# Antibody Fv design against a Nitrososphaerota RNA methyltransferase

The site on this RNA methyltransferase from Nitrososphaerota mixes exposed hydrophobic side chains with amides and charged groups, many of them on helices. A binder has to cover the nonpolar surface while compensating the polar groups for the water they lose.

Target sequence, possibly a single domain: MRKFNLIVTTLRGQENLAAIELEDLLRSLGDESPQVSLTSVAGLITARTNLDPFEVINKVREIIKEEPWRIGNLMRLIPIEEVVESNLEEISQVVEKLSSKIPEDATFRITIEKRHTSLSSSEIIEMAAKKVNRKVNLKNPDWIILIEVVGAFTGISVIKPDQILSIAKLQKIR

Starting Fv: VH: QVQLVQSGAEVKKPGASVKVSCKAFGYTFTNYRSHWVRQAPGQGLEWVGWIMINNGKTNYAQKFQGRVTMTRDTSISTAYMELSRLRSDDTAVYYCARHKWFLRPKLIWGQGTMVTVSS VL: DIQMTQSPSSVSASVGDRVTIACRASESINFGLNWYQQRPGKAPQLLIYAGQLLESGVPSRFSGSGSGTDFTLTINSLQPEDFATYYCQQFKGELWTFGGGTKLEIK

Co-folded model of the target and the binder:
């Protein structure tokens, strides 16, 4: 459970229904034993899947494109590459490790979401940014270093801007 | 007001087929599952299957595989359930129920259709 | 298919009583359980969905609990309109299975 590779958002109070739907979805994509967990944060659930979470994002995007009715209780899917304890040192070490995904000539920004923590966003950014030898672009980054604090554990990913899937927005368009 | 109106009661002989209709009123009928549930007199509820209105995909309970066919006609907002090779233990009230997928699992039920199978 | 075992099959109770109805799944269904009320001659009505969530318009004297394989419907302070038959129903994997029902009768 502490090693989740997906964070999924839902409406407050609908977490049970969202958990059922996410488990069914991951099974339909080929995961025989997905591990979906509720969190102490309203409207937030997590999963550990043996599928590539980035491929899950791609496959779900195609599902919504062709069958938008198939997903009713999941709002956003967020891919997570590493999970660590929520402290500045462990966060900055993982950011350094994952920053190698960013090409030398590409730009980045750090994006933080915090839940149930006393960690300072400015302190996280200062410690993590020191570890990333790339150019910063706050408005139009090529890459996002995503830091998702969920109480005692923090999920970290290095992603392209479009690799967070907003299911609700896609369903409105269609 | 969303309403499901089913076809009238049917009396059939063993070996015949029956086709029950379920028409939706007061709502757009496109992104939706239509479930069928039956209840024999004095007995509990038994799920028969569902059809996805948009694409016609179906899923049937194992007990009914090979005897049930569910279809729909989106132009008149109607779902159908056909049960073949009827036997006396198919005597039941057949309900359609509608699952509103993208908001929550709210169910709206038809009034039921009595199907009596007797010789 | 996932089998649902519902107990008791019937219960006699008085207005004001607390009634508890149990439902057990043959395998884990996580939160994938609904509770329905059916009055004589009427279609079933959803009470509780996803194990614990109260459907809109349902009185707060109804509550659901449980996850995995063991689920409970509780009616606190029974009212005259609550005398009906209650069904649990699993919906994991898009296939539905109903429990055998519990008839709640006035004592």
């Amino acid at each position: 459970m502490r090693k989740f590779n997906l964070i999924v958002t839902t409406l407050r109070g609908q977490e049970n229904l969202a958990a059922i739907e996410l488990e069914d979805l991951l099974r339909s994509l080929g995961d025989e034993s997905p591990q979906v967990s509720l969190t102490s944060v309203a409207g937030l659930i997590t999963a550990r899947t043996n599928l590539d979470p980035f491929e899950v994002i791609n496959k779900v995007r195609e599902i919504i494109k062709e069958e938008p009715w198939r997903i009713g209780n999941l709002m956003r899917l967020i891919p997570i590459e590493e999970v660590v304890e929520s402290n500045l040192e462990e966060i900055s070490q993982v950011v350094e490790k994952l920053s190698s995904k960013i090409p030398e000539d590409a730009t980045f920004r750090i994006t933080i979401e915090k839940r149930h923590t006393s960690l300072s966003s400015s302190e996280i950014i200062e410690m993590a940014a020191k570890k990333v030898n790339r150019k910063v672009n706050l408005k139009n980054p090529d890459w996002i270093i995503l830091i998702e604090v969920v109480g005692a554990f923090t999920g970290i990913s290095v992603i392209k801007p479009d690799q967070i899937l907003s299911i609700a927005k896609l369903q409105k368009i269609r | 007001q969303v309403q499901l109106v089913q076809s009238g009661a049917e009396v059939k002989k063993p070996g015949a087929s029956v086709k029950v209709s379920c028409k939706a009123f007061g709502y757009t009928f496109t992104n939706y599952r239509s479930h069928w549930v039956r209840q024999a007199p004095g007995q509990g509820l038994e799920w028969v299957g569902w059809i996805m209105i948009n694409n016609g995909k179906t899923n049937y309970a194992q007990k009914f595989q090979g005897r049930v066919t569910m279809t729909r006609d989106t132009s008149i907002s109607t779902a159908y359930m056909e049960l073949s090779r009827l036997r006396s233990d198919d005597t039941a009230v057949y309900y359609c129920a509608r699952h509103k997928w993208f908001l929550r699992p709210k169910l709206i039920w038809g009034q039921g259709t009595m199907v009596t199978v007797s010789s | 298919d996932i089998q649902m075992t519902q107990s008791p099959s019937s219960v006699s109770a008085s207005v004001g009583d607390r009634v508890t109805i149990a439902c057990r799944a043959s395998e884990s269904i996580n939160f994938g359980l609904n509770w329905y009320q059916q009055r004589p001659g009427k279609a079933p009505q959803l009470l509780i969905y996803a194990g614990q969530l109260l459907e809109s318009g349902v009185p707060s004297r109804f509550s659901g609990s449980g996850s995995g394989t063991d689920f409970t419907l509780t009616i606190n302070s029974l009212q005259p309109e609550d005398f009906a038959t209650y069904y649990c129903q699993q919906f994991k994997g898009e296939l539905w299975t109903f429990g055998g029902g519990t008839k709640l009768e006035i004592k």

All structures and outcomes here are predictions, with no measured affinities behind them. HC and LC mark the binder's heavy and light chains, each numbered sequentially rather than by an antibody scheme.

At the start, LC Phe31, Tyr49, Ala50 and Phe91, along with HC Pro105, gather around target Asn16, Leu17 and Ile20. HC Asn31 and Asn54 rest against target Trp69. Each variant is made from and compared with the reference, the best design so far.

Variant 1. HC L107E with LC N30R is predicted to bind worse than the starting design. LC Asn30 in CDR-L1 hydrogen-bonds to target Glu23, while HC Leu107 in CDR-H3 has no stable contact. Arginine could in principle pair with the glutamate, but the variant cannot be placed reliably on the target, so the decline is unexplained.

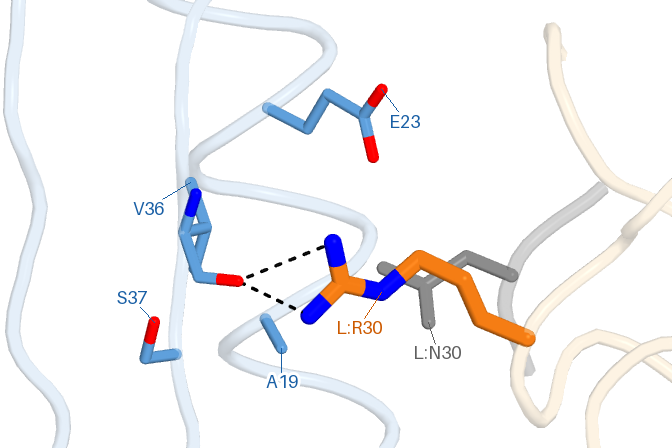
LC N30R near target Glu23 and Val36, with the old side chain gray, the new one orange and target residues blue. Throughout, dashed lines are the polar contacts of just the one model drawn; some don't hold up in repeat predictions, and the text doesn't count them.

Variant 2. Computed binding goes down with HC I53A and LC L53H. HC Ile53 in CDR-H2 has no lasting contact, and LC Leu53 in CDR-L2 only grazes target Gly13, Gln14 and Asn16. These sparse contacts do not explain the result, and the new binding geometry is uncertain.

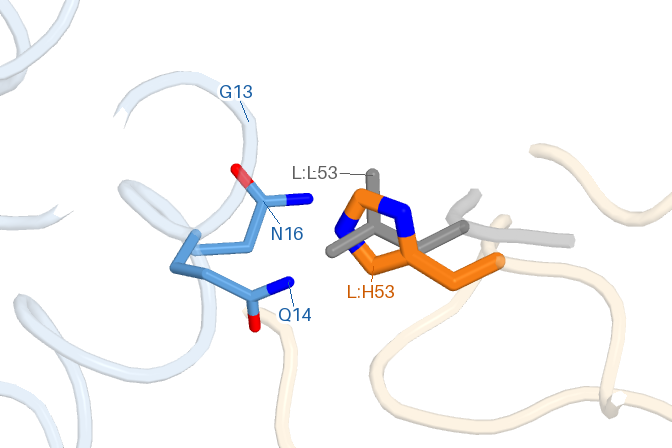
LC L53H beside target Gly13, Gln14 and Asn16.

Variant 3. The pair HC N54Y and HC F102S is inferior by the score. In the reference, HC Asn54 in CDR-H2 lies against target Trp69, and HC Phe102 in CDR-H3 brushes target Gly72. One position gains an aromatic ring as the other loses one, and without a dependable model of the complex neither can be blamed.

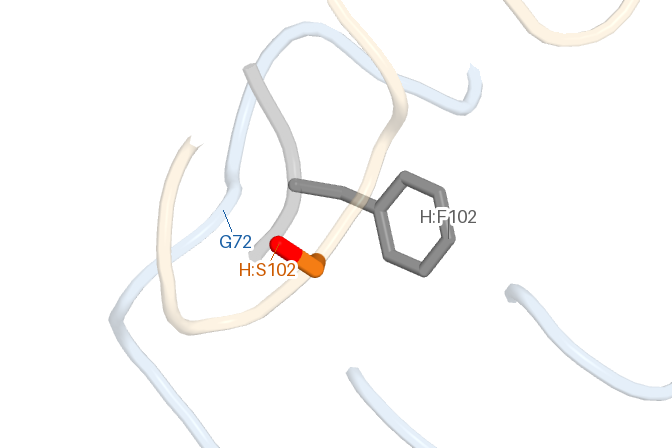
HC F102S with target Gly72.

Variant 4. Combining LC Y49P and LC G93L is predicted to be damaging. The framework residue LC Tyr49 hydrogen-bonds to target Gln14 and covers target Leu17, while LC Gly93 in CDR-L3 just reaches target Asp24. No reliable pose emerges. Proline lacks tyrosine's hydroxyl and aromatic face, a plausible cost, though leucine may also crowd its loop.

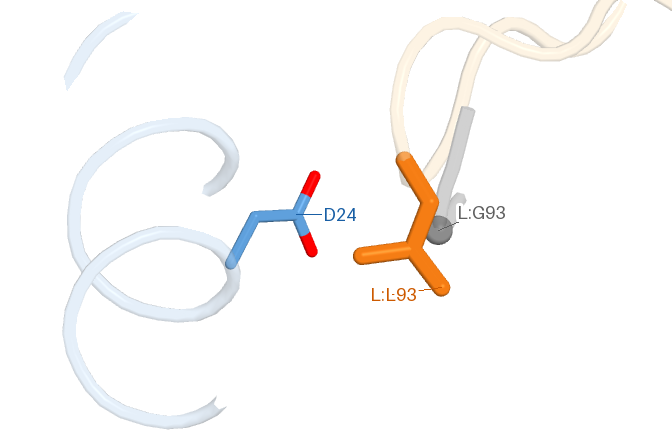
LC G93L with target Asp24.

Variant 5. With HC F102H, HC P105N and LC G32L, predicted binding is weaker. HC Pro105 in CDR-H3 sits on target Leu17, whereas HC Phe102 and LC Gly32 only skim target Gly72 and Ile20, respectively. A polar asparagine may suit the leucine surface less well than proline does, but the variant's placement is too uncertain to confirm this.

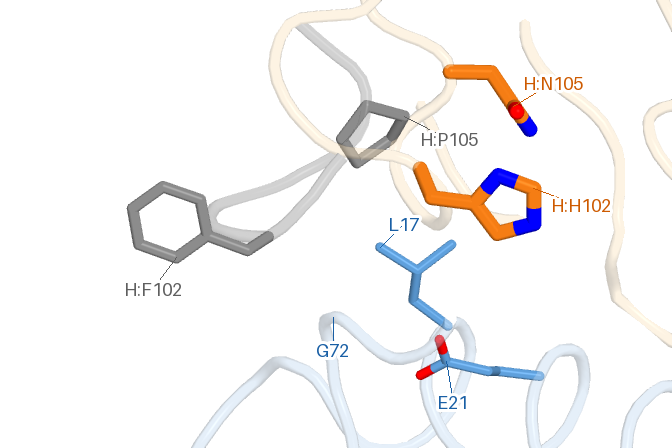
HC F102H and P105N, laid onto the reference pose, with target Leu17, Glu21 and Gly72.

Variant 6. HC N55V, HC W101N and LC A50T send computed binding down, leaving the starting design as the reference. LC Ala50 in CDR-L2 fits against target Asn16 and Leu17, and its backbone hydrogen-bonds to that asparagine. HC Asn55 is marginally in contact with target Glu67, and HC Trp101 has no steady partner. Branched threonine may be too bulky for the alanine's place, although no trustworthy pose is available to show it.

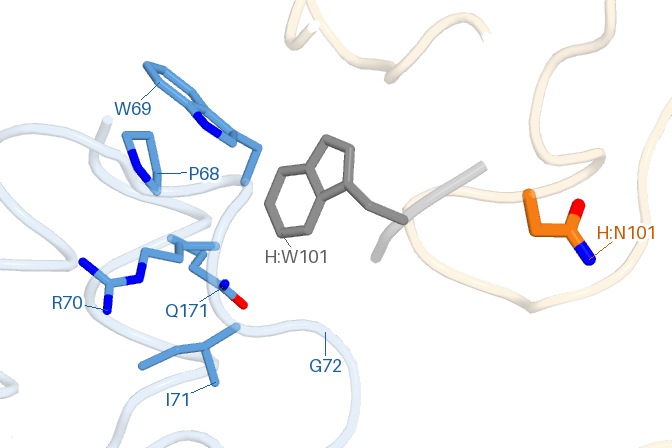
HC W101N, laid onto the reference pose, near target Trp69, Arg70 and Ile71.

Variant 7. HC K100P, HC F102S and LC G32R are together predicted to be advantageous, and all three carry forward. Where LC Gly32 in CDR-L1 hardly reached target Ile20, arginine lies along it and forms salt bridges with target Glu23 and Asp24. Its aliphatic stem and charged tip match this half-nonpolar, half-acidic helix face. HC Ser102 hydrogen-bonds to the backbone of target Trp69, while HC position 100 still has no stable contact.

Elsewhere, HC Trp101 meets target Arg70, LC Leu53 meets target Leu17, and LC Lys92 is no longer close to the like charge of target Arg27. HC Asn54 loses its packing with target Trp69, as does LC Phe91 with target Leu17. The salt bridges are a likely contributor, but no substitution is isolated.

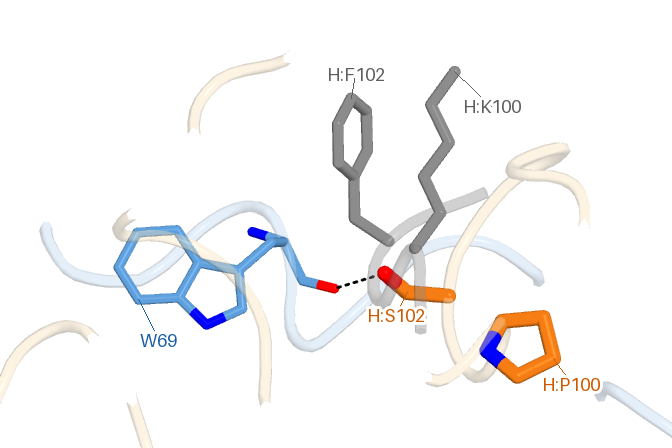
HC F102S and K100P with target Trp69, the previous binder laid onto the new pose.

Variant 8. Predicted binding is far weaker after HC L103F and LC F31E. LC Phe31 in CDR-L1 nestles among target Asn16, Ile20 and Leu38, while HC Leu103 lightly touches target Ile71, Gly72 and Asn73. The variant has no credible pose. Glutamate would put a negative charge on a largely hydrophobic patch near acidic residues, a probable penalty, though the larger ring in CDR-H3 may also matter.

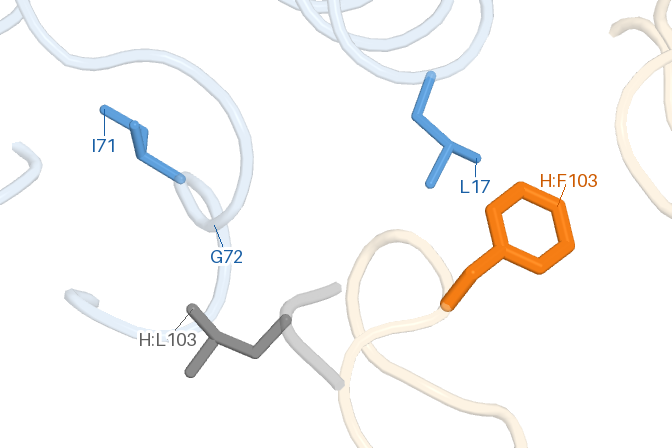
HC L103F, laid onto the reference pose, with target Leu17, Ile71 and Gly72.

Variant 9. HC N31H with LC L53H is predicted to bind better and becomes the reference. HC His31 in CDR-H1 stays against target Trp69 and adds a hydrogen bond to it from its own backbone. LC His53 keeps the contact with target Leu17 and hydrogen-bonds to target Asn16, which a leucine side chain cannot do. HC Arg104 gains a bond to target Asn73, while LC Asn30 lets go of target Glu23 and LC Phe31 of target Ile20. LC L53H was also in variant 2, so its partner substitution or the background apparently matters.

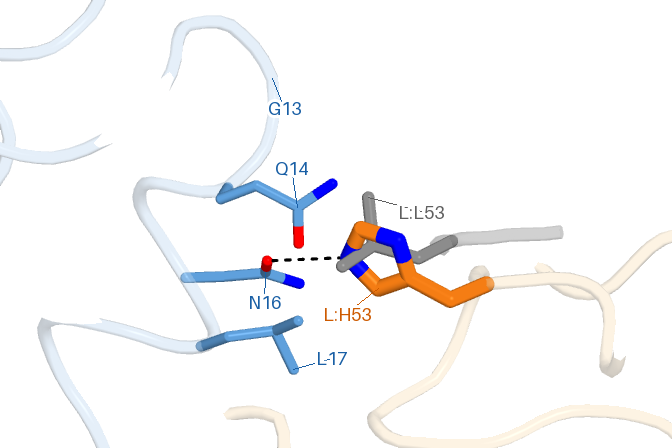
LC L53H among target Gly13, Gln14, Asn16 and Leu17.

Variant 10. Computed binding goes up with HC L107E and LC G51V, and both are kept. Neither position, in CDR-H3 and CDR-L2 respectively, contacts the target consistently before or after. LC Phe31 regains target Ile20, and HC Leu103 loses packing with target Leu17. An effect on loop shape is possible, but the contacts offer no clear explanation.

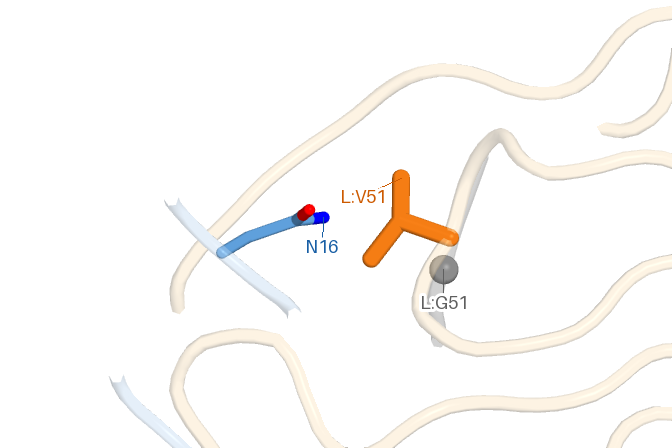
LC G51V with target Asn16.

Variant 11. LC N30R plus LC Q52N is superior by the score and gives the new reference. LC Asn30 had no steady contact by this stage, whereas arginine reaches a salt bridge with target Glu23 and a hydrogen bond to the backbone of target Val36. In CDR-L2, the shorter amide of LC Asn52 turns a glancing contact with target Asn16 into a hydrogen bond, and LC His53 settles against target Gln14. Either substitution may contribute. LC N30R also appeared in variant 1, there with a different partner and background.

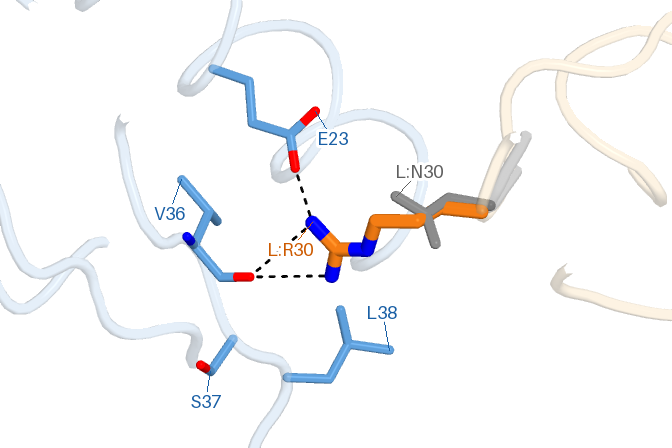
LC N30R with target Glu23, Val36, Ser37 and Leu38.

Variant 12. HC R104Q and LC R30Q make predicted binding weaker. HC Arg104 in CDR-H3 lies against target Gly72 and Asn73, bonding to the former's backbone and to the latter, whereas glutamine only grazes target Gln14 and Asn73. LC Gln30 loses both the salt bridge to target Glu23 and the bond to target Val36. Packing by LC Phe31 and His53 also thins. Glutamine seems to lack the reach or charge these contacts need.

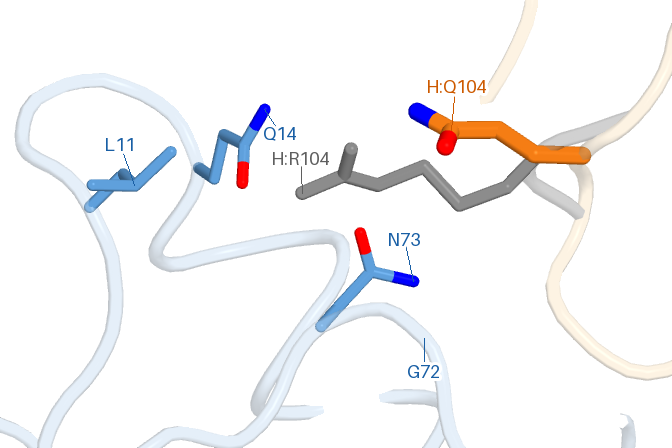
HC R104Q with target Leu11, Gln14, Gly72 and Asn73.

Variant 13. The combination of HC R104Q, LC F31G and LC F91P is predicted to bind far worse. It removes the arginine at target Gly72 and Asn73, along with both phenyl rings on target Ile20, one from CDR-L1 and one from CDR-L3. The complex can no longer be modelled with confidence. Lost hydrophobic cover probably contributes, and glycine and proline may also alter the loops.

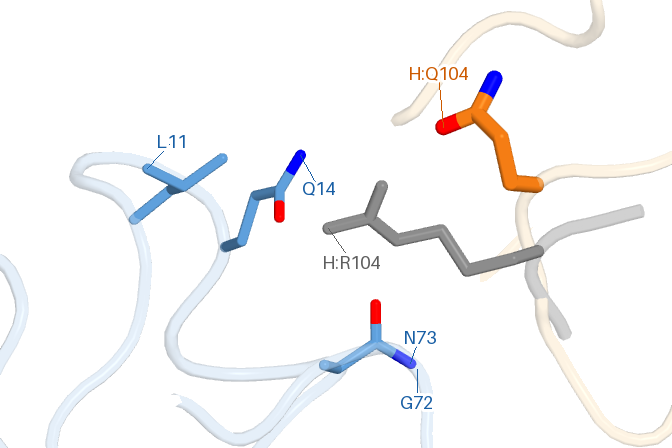
HC R104Q, laid onto the reference pose, with target Leu11, Gln14, Gly72 and Asn73.

Variant 14. HC H31Y together with HC R104Y is predicted to be damaging. HC Tyr31 leans on target Trp69 as histidine did, but HC Tyr104 gives up target Gly72 and Asn73 for a faint contact with target Lys172. The reference's hydrogen bonds from HC Asn54 to target Glu67 and from the HC Ser102 backbone to target Asn73 also disappear. The pattern points toward loss of the arginine, without isolating it.

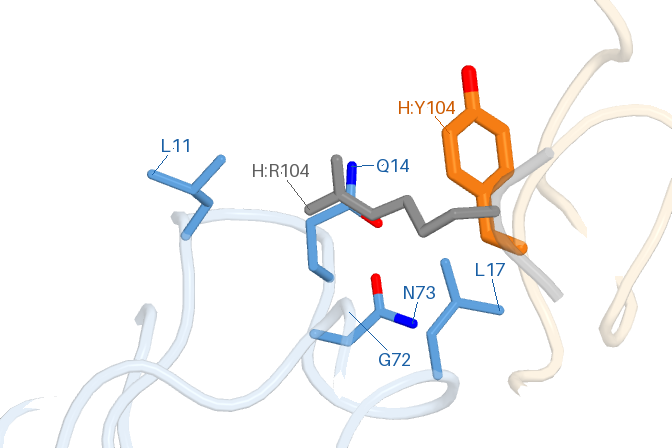
HC R104Y with target Gln14, Leu17, Gly72 and Asn73.

Variant 15. With HC N54Y, LC E55Q and LC E94Y, computed binding goes down. HC Tyr54 keeps the hydrogen bond to target Glu67 and adds packing against it and target Trp69. LC Tyr94 in CDR-L3 newly meets target Asp24, and LC position 55 still has no stable contact. HC Ser102 gains packing with target Gly72, while LC His53 loses target Gln14. The contacts do not readily explain the decline, a reminder that added packing need not improve a design.

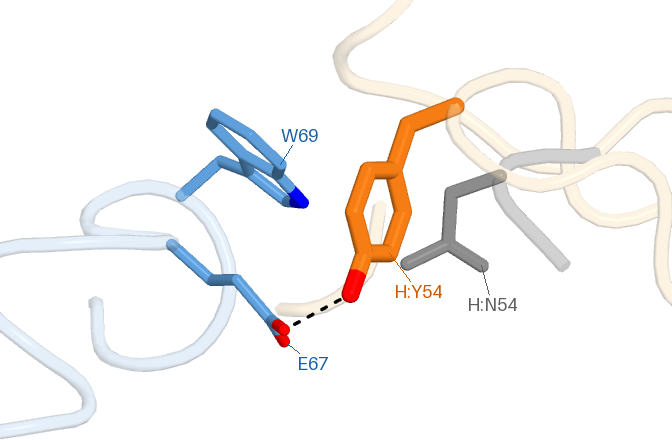
HC N54Y with target Glu67 and Trp69.

The best design overall is variant 11, which is predicted to bind far better than the start and has a confidently modelled interface. It carries HC N31H, K100P, F102S and L107E, with LC N30R, G32R, G51V, Q52N and L53H.

Final Fv: VH: QVQLVQSGAEVKKPGASVKVSCKAFGYTFTHYRSHWVRQAPGQGLEWVGWIMINNGKTNYAQKFQGRVTMTRDTSISTAYMELSRLRSDDTAVYYCARHPWSLRPKEIWGQGTMVTVSS VL: DIQMTQSPSSVSASVGDRVTIACRASESIRFRLNWYQQRPGKAPQLLIYAVNHLESGVPSRFSGSGSGTDFTLTINSLQPEDFATYYCQQFKGELWTFGGGTKLEIK

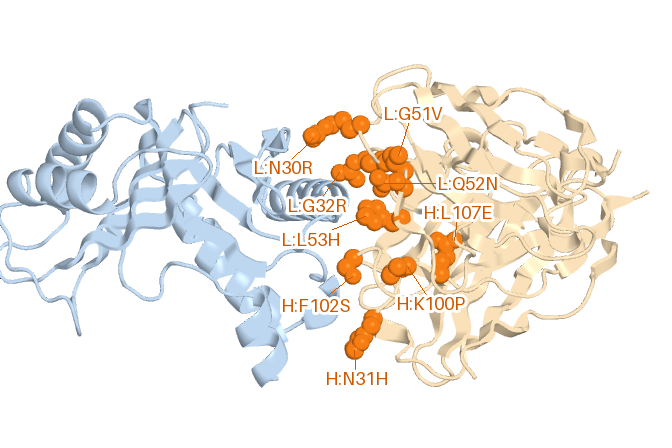
The final complex, with the target pale blue, the binder pale orange and side chains that differ from the start as orange spheres.

Because the substitutions come in groups, preferences at single positions are inferences. The predictions favor aromatic cover of target Ile20 by LC Phe31 and Phe91, with arginines at LC 30 and 32 facing the acidic patch of target Glu23 and Asp24. Around target Asn16 and Leu17, they favor LC Tyr49, a small LC Ala50, and hydrogen-bonding side chains such as LC Asn52 and His53. Along target Glu67 to Asn73, they favor the rings of HC His31 and Trp101 on target Trp69, with hydrogen bonds from HC Asn54, Ser102 and Arg104. They disfavor charge or glycine at LC 31, proline at LC 49 or 91, tyrosine at HC 54, and giving up HC Arg104 or LC Arg30 for the neutral residues tried.